Sequence changes in an antibody Fv designed against a crAss001_48 related protein

The target was a crAss001_48 related protein from Burkholderia.

Target sequence: MTVANRPDYQQRVIDEREQLAERLVSLERFVASQKFMELHRCDRFLLSAQLGAMKQYEQLLQERIWRFE

Starting Fv, with heavy (H:) and light (L:) chains each numbered sequentially: VH: QVQLVQSGAEVKKPGASVKVSCKASGYTFTRYFMQWVRQAPGQGLEWMGEIYPGVGLTEYTENFKDRVTMTRDTSTSTVYMELSSLRSEDTAVYYCARLAEYKGISLGFDVWGQGTLVTVSS VL: DIQMTQSPSSLSASVGDRVTITCGASENLDDKVNWYQQKPGKAPKLLIYGASSLADGVPSRFSGSGSGTDFTLTISSLQPEDFATYYCQNDHDSPVTFGQGTKVEIK

Modelled complex:
Amino acid sequence: MTVANRPDYQQRVIDEREQLAERLVSLERFVASQKFMELHRCDRFLLSAQLGAMKQYEQLLQERIWRFE
Amino acid sequence: QVQLVQSGAEVKKPGASVKVSCKASGYTFTRYFMQWVRQAPGQGLEWMGEIYPGVGLTEYTENFKDRVTMTRDTSTSTVYMELSSLRSEDTAVYYCARLAEYKGISLGFDVWGQGTLVTVSS
Amino acid sequence: DIQMTQSPSSLSASVGDRVTITCGASENLDDKVNWYQQKPGKAPKLLIYGASSLADGVPSRFSGSGSGTDFTLTISSLQPEDFATYYCQNDHDSPVTFGQGTKVEIK
Repeated sequence: MTVANRPDYQQRVIDEREQLAERLVSLERFVASQKFMELHRCDRFLLSAQLGAMKQYEQLLQERIWRFE
Repeated sequence: QVQLVQSGAEVKKPGASVKVSCKASGYTFTRYFMQWVRQAPGQGLEWMGEIYPGVGLTEYTENFKDRVTMTRDTSTSTVYMELSSLRSEDTAVYYCARLAEYKGISLGFDVWGQGTLVTVSS
Repeated sequence: DIQMTQSPSSLSASVGDRVTITCGASENLDDKVNWYQQKPGKAPKLLIYGASSLADGVPSRFSGSGSGTDFTLTISSLQPEDFATYYCQNDHDSPVTFGQGTKVEIK
């Protein structure tokens, strides 16, 4: 479905969510890997917290995008 | 010089709470995890958990997660550990300790506070 | 939780003796083991980090070795100031755990 002219900020939000989703997939794969388990426990702790924050951010971007429609 | 200075000894009754402070100086407070370790009289060392002061993220052991709260005040470079619902077996010396790091590699707990004796008795 | 088992629990030794303390871990820790010295009434002091690296200001008579599950602290020639309790520490996984301690006493 083609959307008519969208304000520039709305397109930036859509693009941002898409880019974040790609980074999220990559981080999820890393956190599940053996290489992650080779990190020090403090780095593992911070990366897991980062993953949680990115998931919340992505969800909020998605909620905003739904409101553009 | 890097230094951790803790609050003074406390005497508490069972069921009370205690809040121990740990003031850091001589380094960038927000960049290092701070540990809390206790030692009952004549006993070994027991890790209670840690806080990362830059963002206030905490991790507690199962034994303490329901009774401990760690907080920090970045304006005074101070970490606090509060233990509630005190019991006689909580009588111990409580230490804060900094986790050293160099280029993303942990170097152990390199600086310790002087310890705070908490005595729980009726 | 990773269990750290030290041996012996205590020992008596004379000045000049070579002292060896061992620490067995219930799981592979790679080299994420630290060693601490504690004297009565004092906070622990870091001696060895990463299984074998000497902490700043620690005399060279102290050394650490091992990887995986078996770790050793060695004092090559015991000095009067070395009578203390020694702890190994798992720094690989949460929760951080310590061995039960080894008390080194003067004979």

All structures and binding outcomes described here were predicted by computation, and none was measured.

1. The change L:D93F replaced an aspartate in CDR-L3 that formed a salt bridge with target Arg44. Its predicted effect on binding was negligible, and the starting design remained the baseline. L:Phe93 lay against target Met37 instead, so a new nonpolar contact may have offset the lost charge pair.

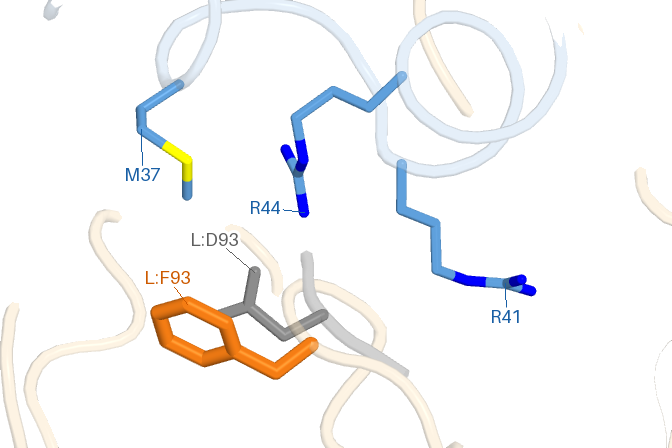
L:D93F is shown with the old side chain in gray, the new one in orange and target Met37, Arg41 and Arg44 in blue. Only one of the repeated predictions is pictured each time, with dashes for its possible hydrogen bonds; some don't hold up in repeat predictions, and the text doesn't count them.

2. L:V96L lengthened a CDR-L3 side chain that rested against target Arg41. Compared with the baseline, the variant was predicted to have lower affinity and was set aside. It could not be placed reliably on the target. Since both residues are hydrophobic, the likely difficulty was fit, with little room beside Arg41 for a longer, differently branched side chain.

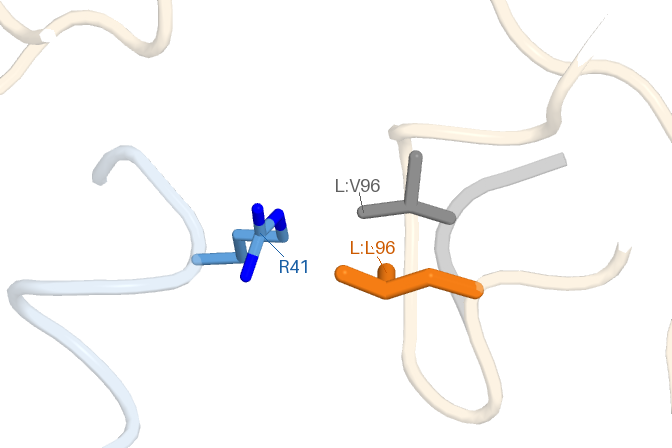
L:V96L is shown with target Arg41.

3. L:K32W put tryptophan in place of a CDR-L1 lysine that contacted target His40. With this change, the Fv was expected to bind about as tightly as before, and the baseline was kept. L:Trp32 touched target Leu39 as well as His40, but the broader contact apparently brought no net benefit.

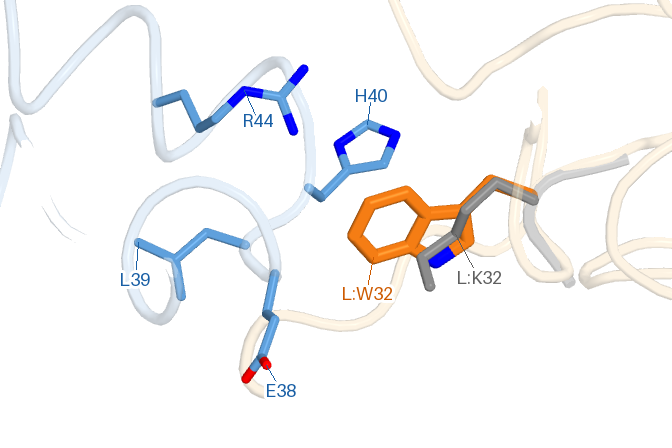
L:K32W is shown with target Glu38, Leu39, His40 and Arg44.

4. H:Y102S removed an aromatic ring from a CDR-H3 position that had no consistent contact with the target. The substitution was modelled as neutral for affinity and was not retained. H:Ser102 also made no stable contact, suggesting that this side chain contributed little to recognition.

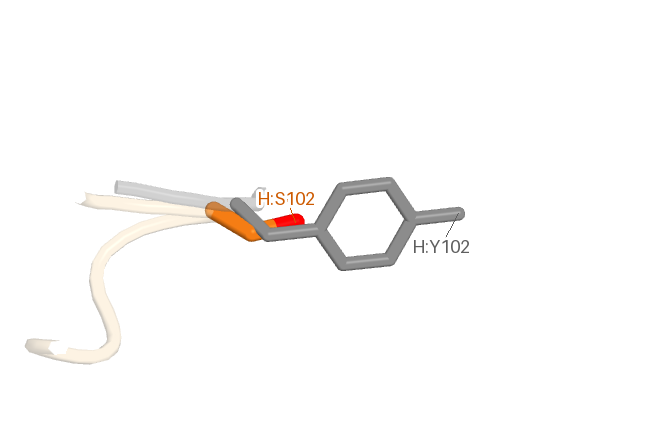
H:Y102S is shown, with no target residue near enough to be drawn.

5. H:L57G/L:H92L altered both chains. In the baseline, H:Leu57 of CDR-H2 lay against target Phe45, and L:His92 of CDR-L3 made a backbone hydrogen bond to target Arg44. The prediction classed the variant as strongly affinity-reducing, and it was discarded. No dependable model of the complex emerged. Glycine would remove the hydrophobic side chain covering Phe45 and might loosen the loop, but its effect could not be separated from that of the light-chain change.

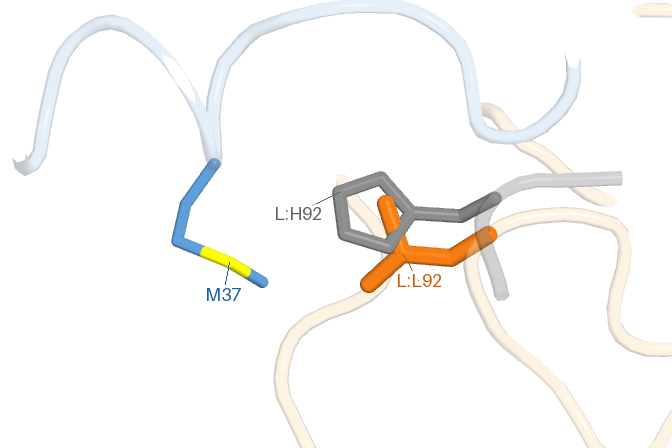
L:H92L is shown with target Met37.

6. H:E50K/H:L57D changed two CDR-H2 residues, the glutamate that formed a salt bridge with target Arg41 and the leucine beside target Phe45. The computed effect on binding was highly unfavorable, and neither change was kept. The bound arrangement was uncertain. Lysine would bring a positive charge toward Arg41, while aspartate would set a carboxylate against a nonpolar ring, and either mismatch could have contributed.

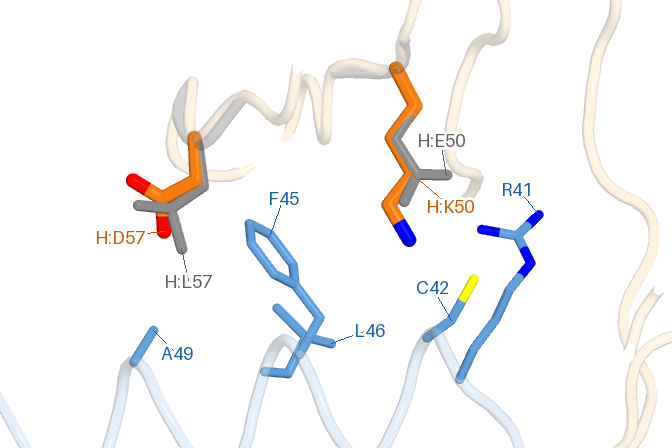
H:E50K/H:L57D is overlaid on the earlier design's pose, with target Arg41, Cys42, Phe45, Leu46 and Ala49.

7. H:S106Q extended a small polar residue of CDR-H3 that touched target His40. Relative to the baseline, it was predicted to preserve affinity and was not adopted. H:Gln106 both lay against His40 and formed a hydrogen bond with it. The cost of ordering a longer side chain and stripping water from its amide may have cancelled the value of that bond.

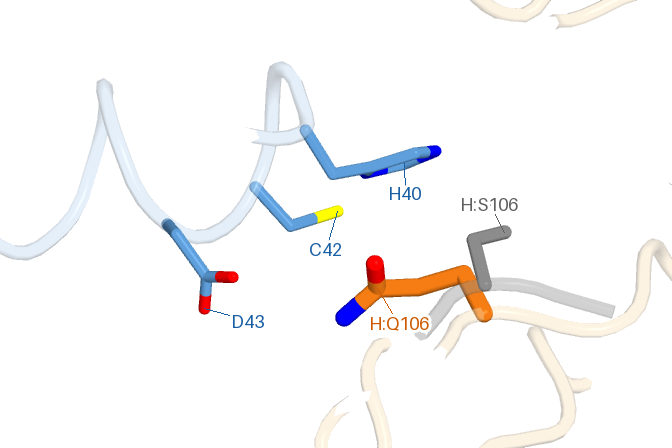
H:S106Q is shown with target His40, Cys42 and Asp43.

8. H:G104R introduced a positive charge at a CDR-H3 glycine that only grazed target Asp43. The variant was expected to bind with much the same strength, and the baseline stood. Contact between H:Arg104 and Asp43 remained marginal, with no salt bridge. Opposite charges in the same neighborhood were evidently not enough without a geometry that paired them.

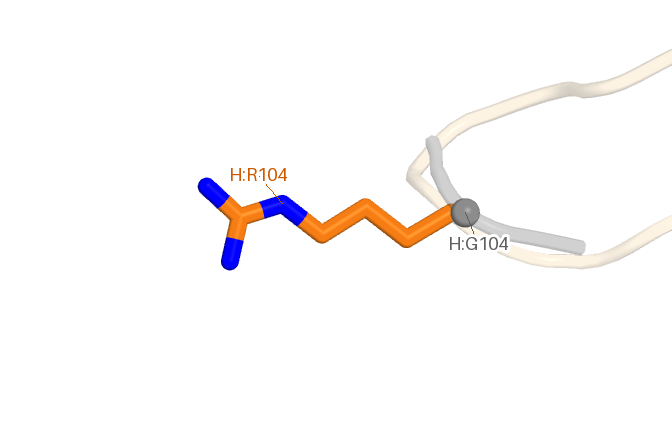
H:G104R is shown, with no target residue within drawing range.

9. H:Y52P/H:L57T replaced the CDR-H2 residues that lay against target Leu46 and Phe45, respectively. The double substitution reduced predicted affinity and was dropped. Its contacts could not be assigned with confidence. Both changes would offer less surface to this hydrophobic part of the target helix, and proline might also reshape the loop, although neither was tested alone.

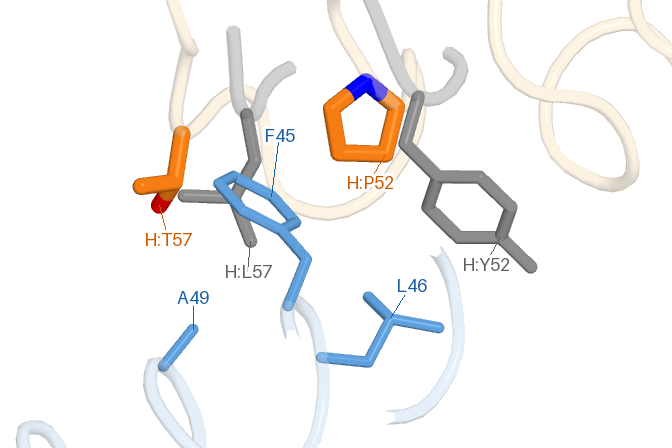
H:Y52P/H:L57T is shown with target Phe45, Leu46 and Ala49.

10. L:D91S replaced a CDR-L3 aspartate that made a salt bridge with target Arg41 and a backbone hydrogen bond to target His40. The variant was computed to be affinity-reducing and was not carried forward. Modelling gave no reliable placement on the target. Serine can still form backbone hydrogen bonds but carries no charge, so loss of the pairing with Arg41 was the likelier cause.

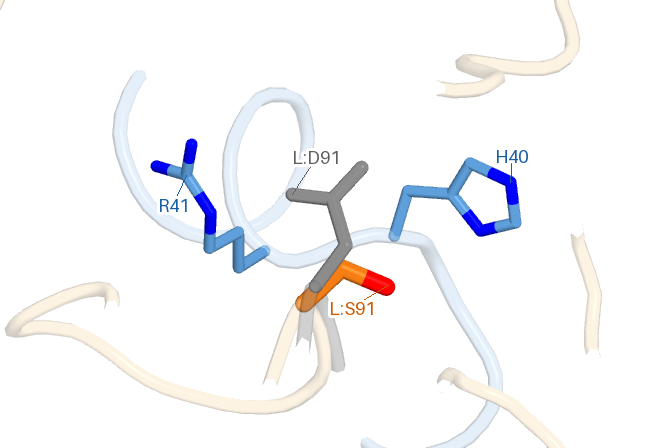
L:D91S is shown with target His40 and Arg41.

11. H:G54S/H:L99H changed a CDR-H2 glycine with no persistent target contact and a CDR-H3 leucine that touched target Cys42. The predicted effect on binding was essentially nil, leaving the baseline in place. H:Ser54 did not engage the target, and H:His99 maintained the contact with Cys42. That contact therefore seemed to tolerate a more polar side chain, at least in this combination.

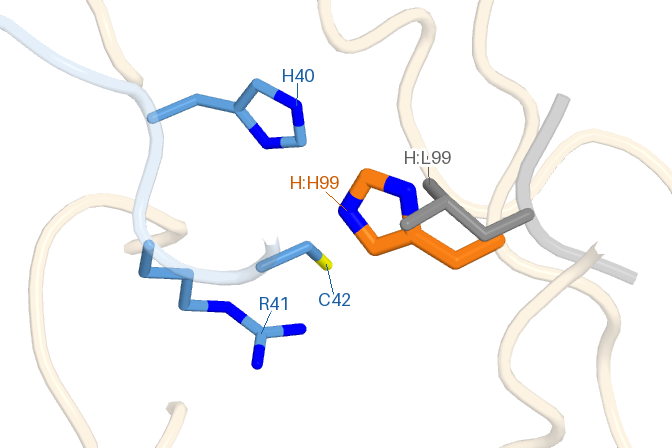
H:L99H is shown with target His40, Arg41 and Cys42.

12. L:D93N converted the aspartate paired with target Arg44 into its uncharged amide counterpart. Compared with the baseline, the change was predicted to leave affinity about the same, and it was not kept. L:Asn93 formed a hydrogen bond with Arg44 in place of the salt bridge. Together with L:D93F, this suggested that the negative charge at this position was dispensable.

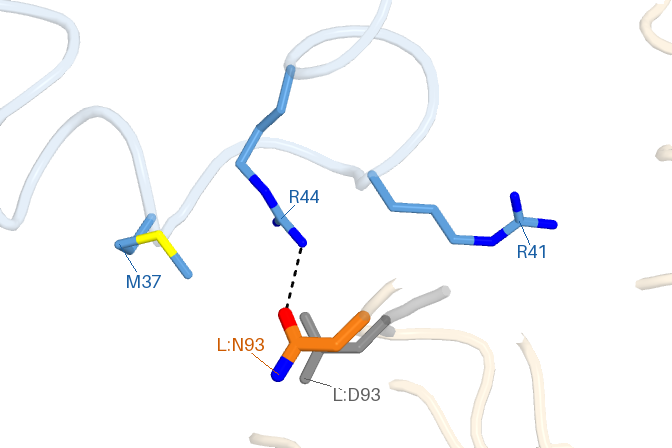
L:D93N is shown with target Met37, Arg41 and Arg44.

13. H:E50W placed tryptophan at the CDR-H2 position that supplied a salt bridge to target Arg41. With this change, the Fv was expected to bind far less tightly, and the glutamate was retained. No trustworthy bound structure was obtained. Lost charge and added bulk could both have mattered, but the results for H:E50K/H:L57D and L:D91S were also consistent with Arg41 needing acidic partners.

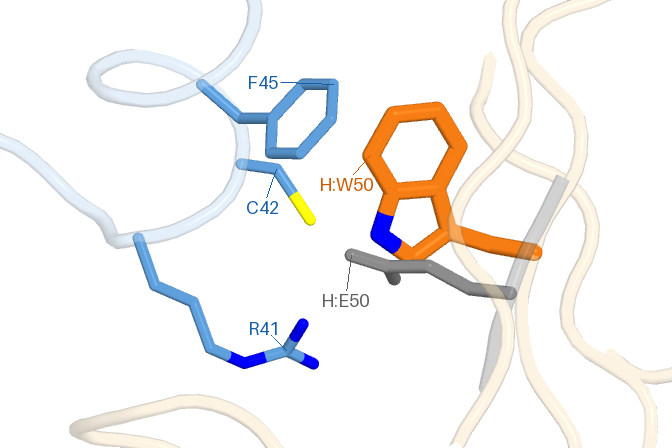
H:E50W is shown with target Arg41, Cys42 and Phe45.

14. H:F33Y added a hydroxyl to the CDR-H1 ring that sat against target Cys42, Phe45 and Leu46. The substitution lowered modelled affinity and was rejected. The variant's position on the target was uncertain. A plausible explanation was that this nonpolar site had no space for a larger side chain, or no hydrogen-bond partner for a buried hydroxyl.

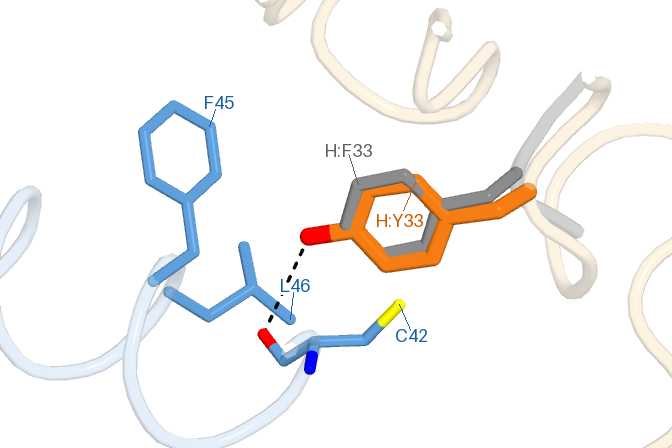
H:F33Y is shown with target Cys42, Phe45 and Leu46.

15. L:D30L exchanged a CDR-L1 aspartate that had no stable target contact for leucine. The prediction classed it as affinity-enhancing, and the variant became the baseline. L:Leu30 packed against target Glu38. Leucine may have covered the aliphatic part of that side chain, and removing a negative charge near the glutamate may also have relieved repulsion.

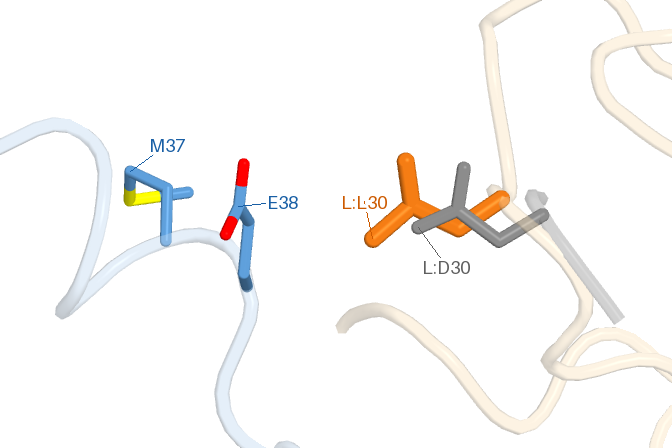
L:D30L is shown with target Met37 and Glu38.

16. L:K32F/L:H92Y, made on the baseline carrying L:D30L, replaced the lysine touching target His40 and the histidine that made a backbone hydrogen bond to target Arg44. The computed effect on binding was favorable, and both changes entered the baseline. L:Phe32 spread across target Glu38, Leu39 and His40. L:Tyr92 kept the backbone hydrogen bond to Arg44, packed against that residue and formed a hydrogen bond to the backbone of target Met37. Elsewhere, L:Asp91 gained packing against His40, while H:Ser106 lost a hydrogen bond to it. Fuller coverage of the short target loop and its flanking helices probably explained the gain, which could not be assigned to either change alone.

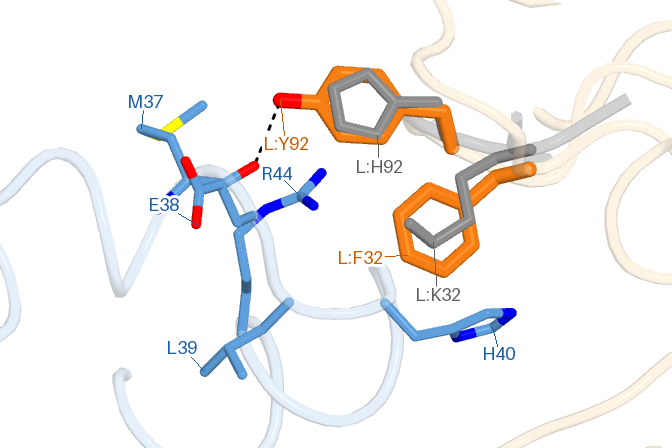
L:K32F/L:H92Y is shown with target Met37, Glu38, Leu39, His40 and Arg44.

17. H:F33V substituted valine for the CDR-H1 phenylalanine that contacted target Cys42, Phe45 and Leu46. Compared with the baseline bearing the three light-chain changes, it was predicted to enhance affinity and was adopted. H:Val33 touched only Cys42, but H:Tyr52 now reached Cys42 and Phe45 in addition to Leu46. The smaller residue may have let the tyrosine settle against the helix, and crowding at this site would also account for the result with H:F33Y.

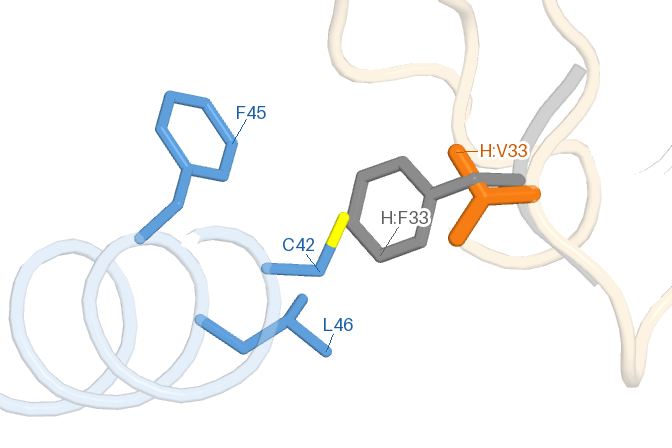
H:F33V is shown with target Cys42, Phe45 and Leu46.

The best design overall carried H:F33V/L:D30L/L:K32F/L:H92Y. It was predicted to bind far more tightly than the starting Fv, and its interface was modelled with confidence.

Final sequence: VH: QVQLVQSGAEVKKPGASVKVSCKASGYTFTRYVMQWVRQAPGQGLEWMGEIYPGVGLTEYTENFKDRVTMTRDTSTSTVYMELSSLRSEDTAVYYCARLAEYKGISLGFDVWGQGTLVTVSS VL: DIQMTQSPSSLSASVGDRVTITCGASENLLDFVNWYQQKPGKAPKLLIYGASSLADGVPSRFSGSGSGTDFTLTISSLQPEDFATYYCQNDYDSPVTFGQGTKVEIK

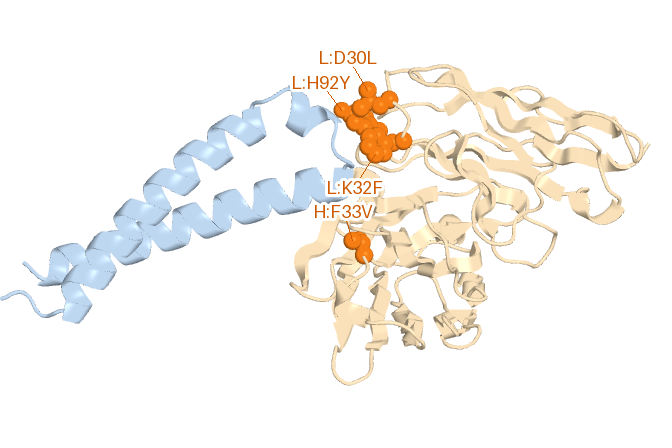
The whole final complex is shown with the target in pale blue, the Fv in pale orange and the side chains that differ from the start as orange spheres.

Taken together, the predictions favored a binder that covered the target from Met37 to Leu46 and met target Arg41 with acidic side chains at H:Glu50 and L:Asp91, supported by the compact L:Val96. The hydrophobic helix face formed by target Cys42, Phe45 and Leu46 was best matched by a small nonpolar H:Val33 beside aromatic H:Tyr52 and aliphatic H:Leu57, with H:Glu59 and H:Leu99 adding packing. Around target Met37 to His40 and Arg44, the models preferred nonpolar L:Leu30 and the aromatic pair L:Phe32 and L:Tyr92.

The changes tried at L:Asp93, H:Tyr102, H:Gly104 and H:Ser106, and jointly at H:Gly54 and H:Leu99, made little predicted difference. The predictions argued against removing either acidic partner of target Arg41, enlarging L:Val96 to leucine or placing tyrosine at heavy-chain position 33. They also disfavored every variant with a small or polar replacement for H:Leu57, although each of those carried a second change.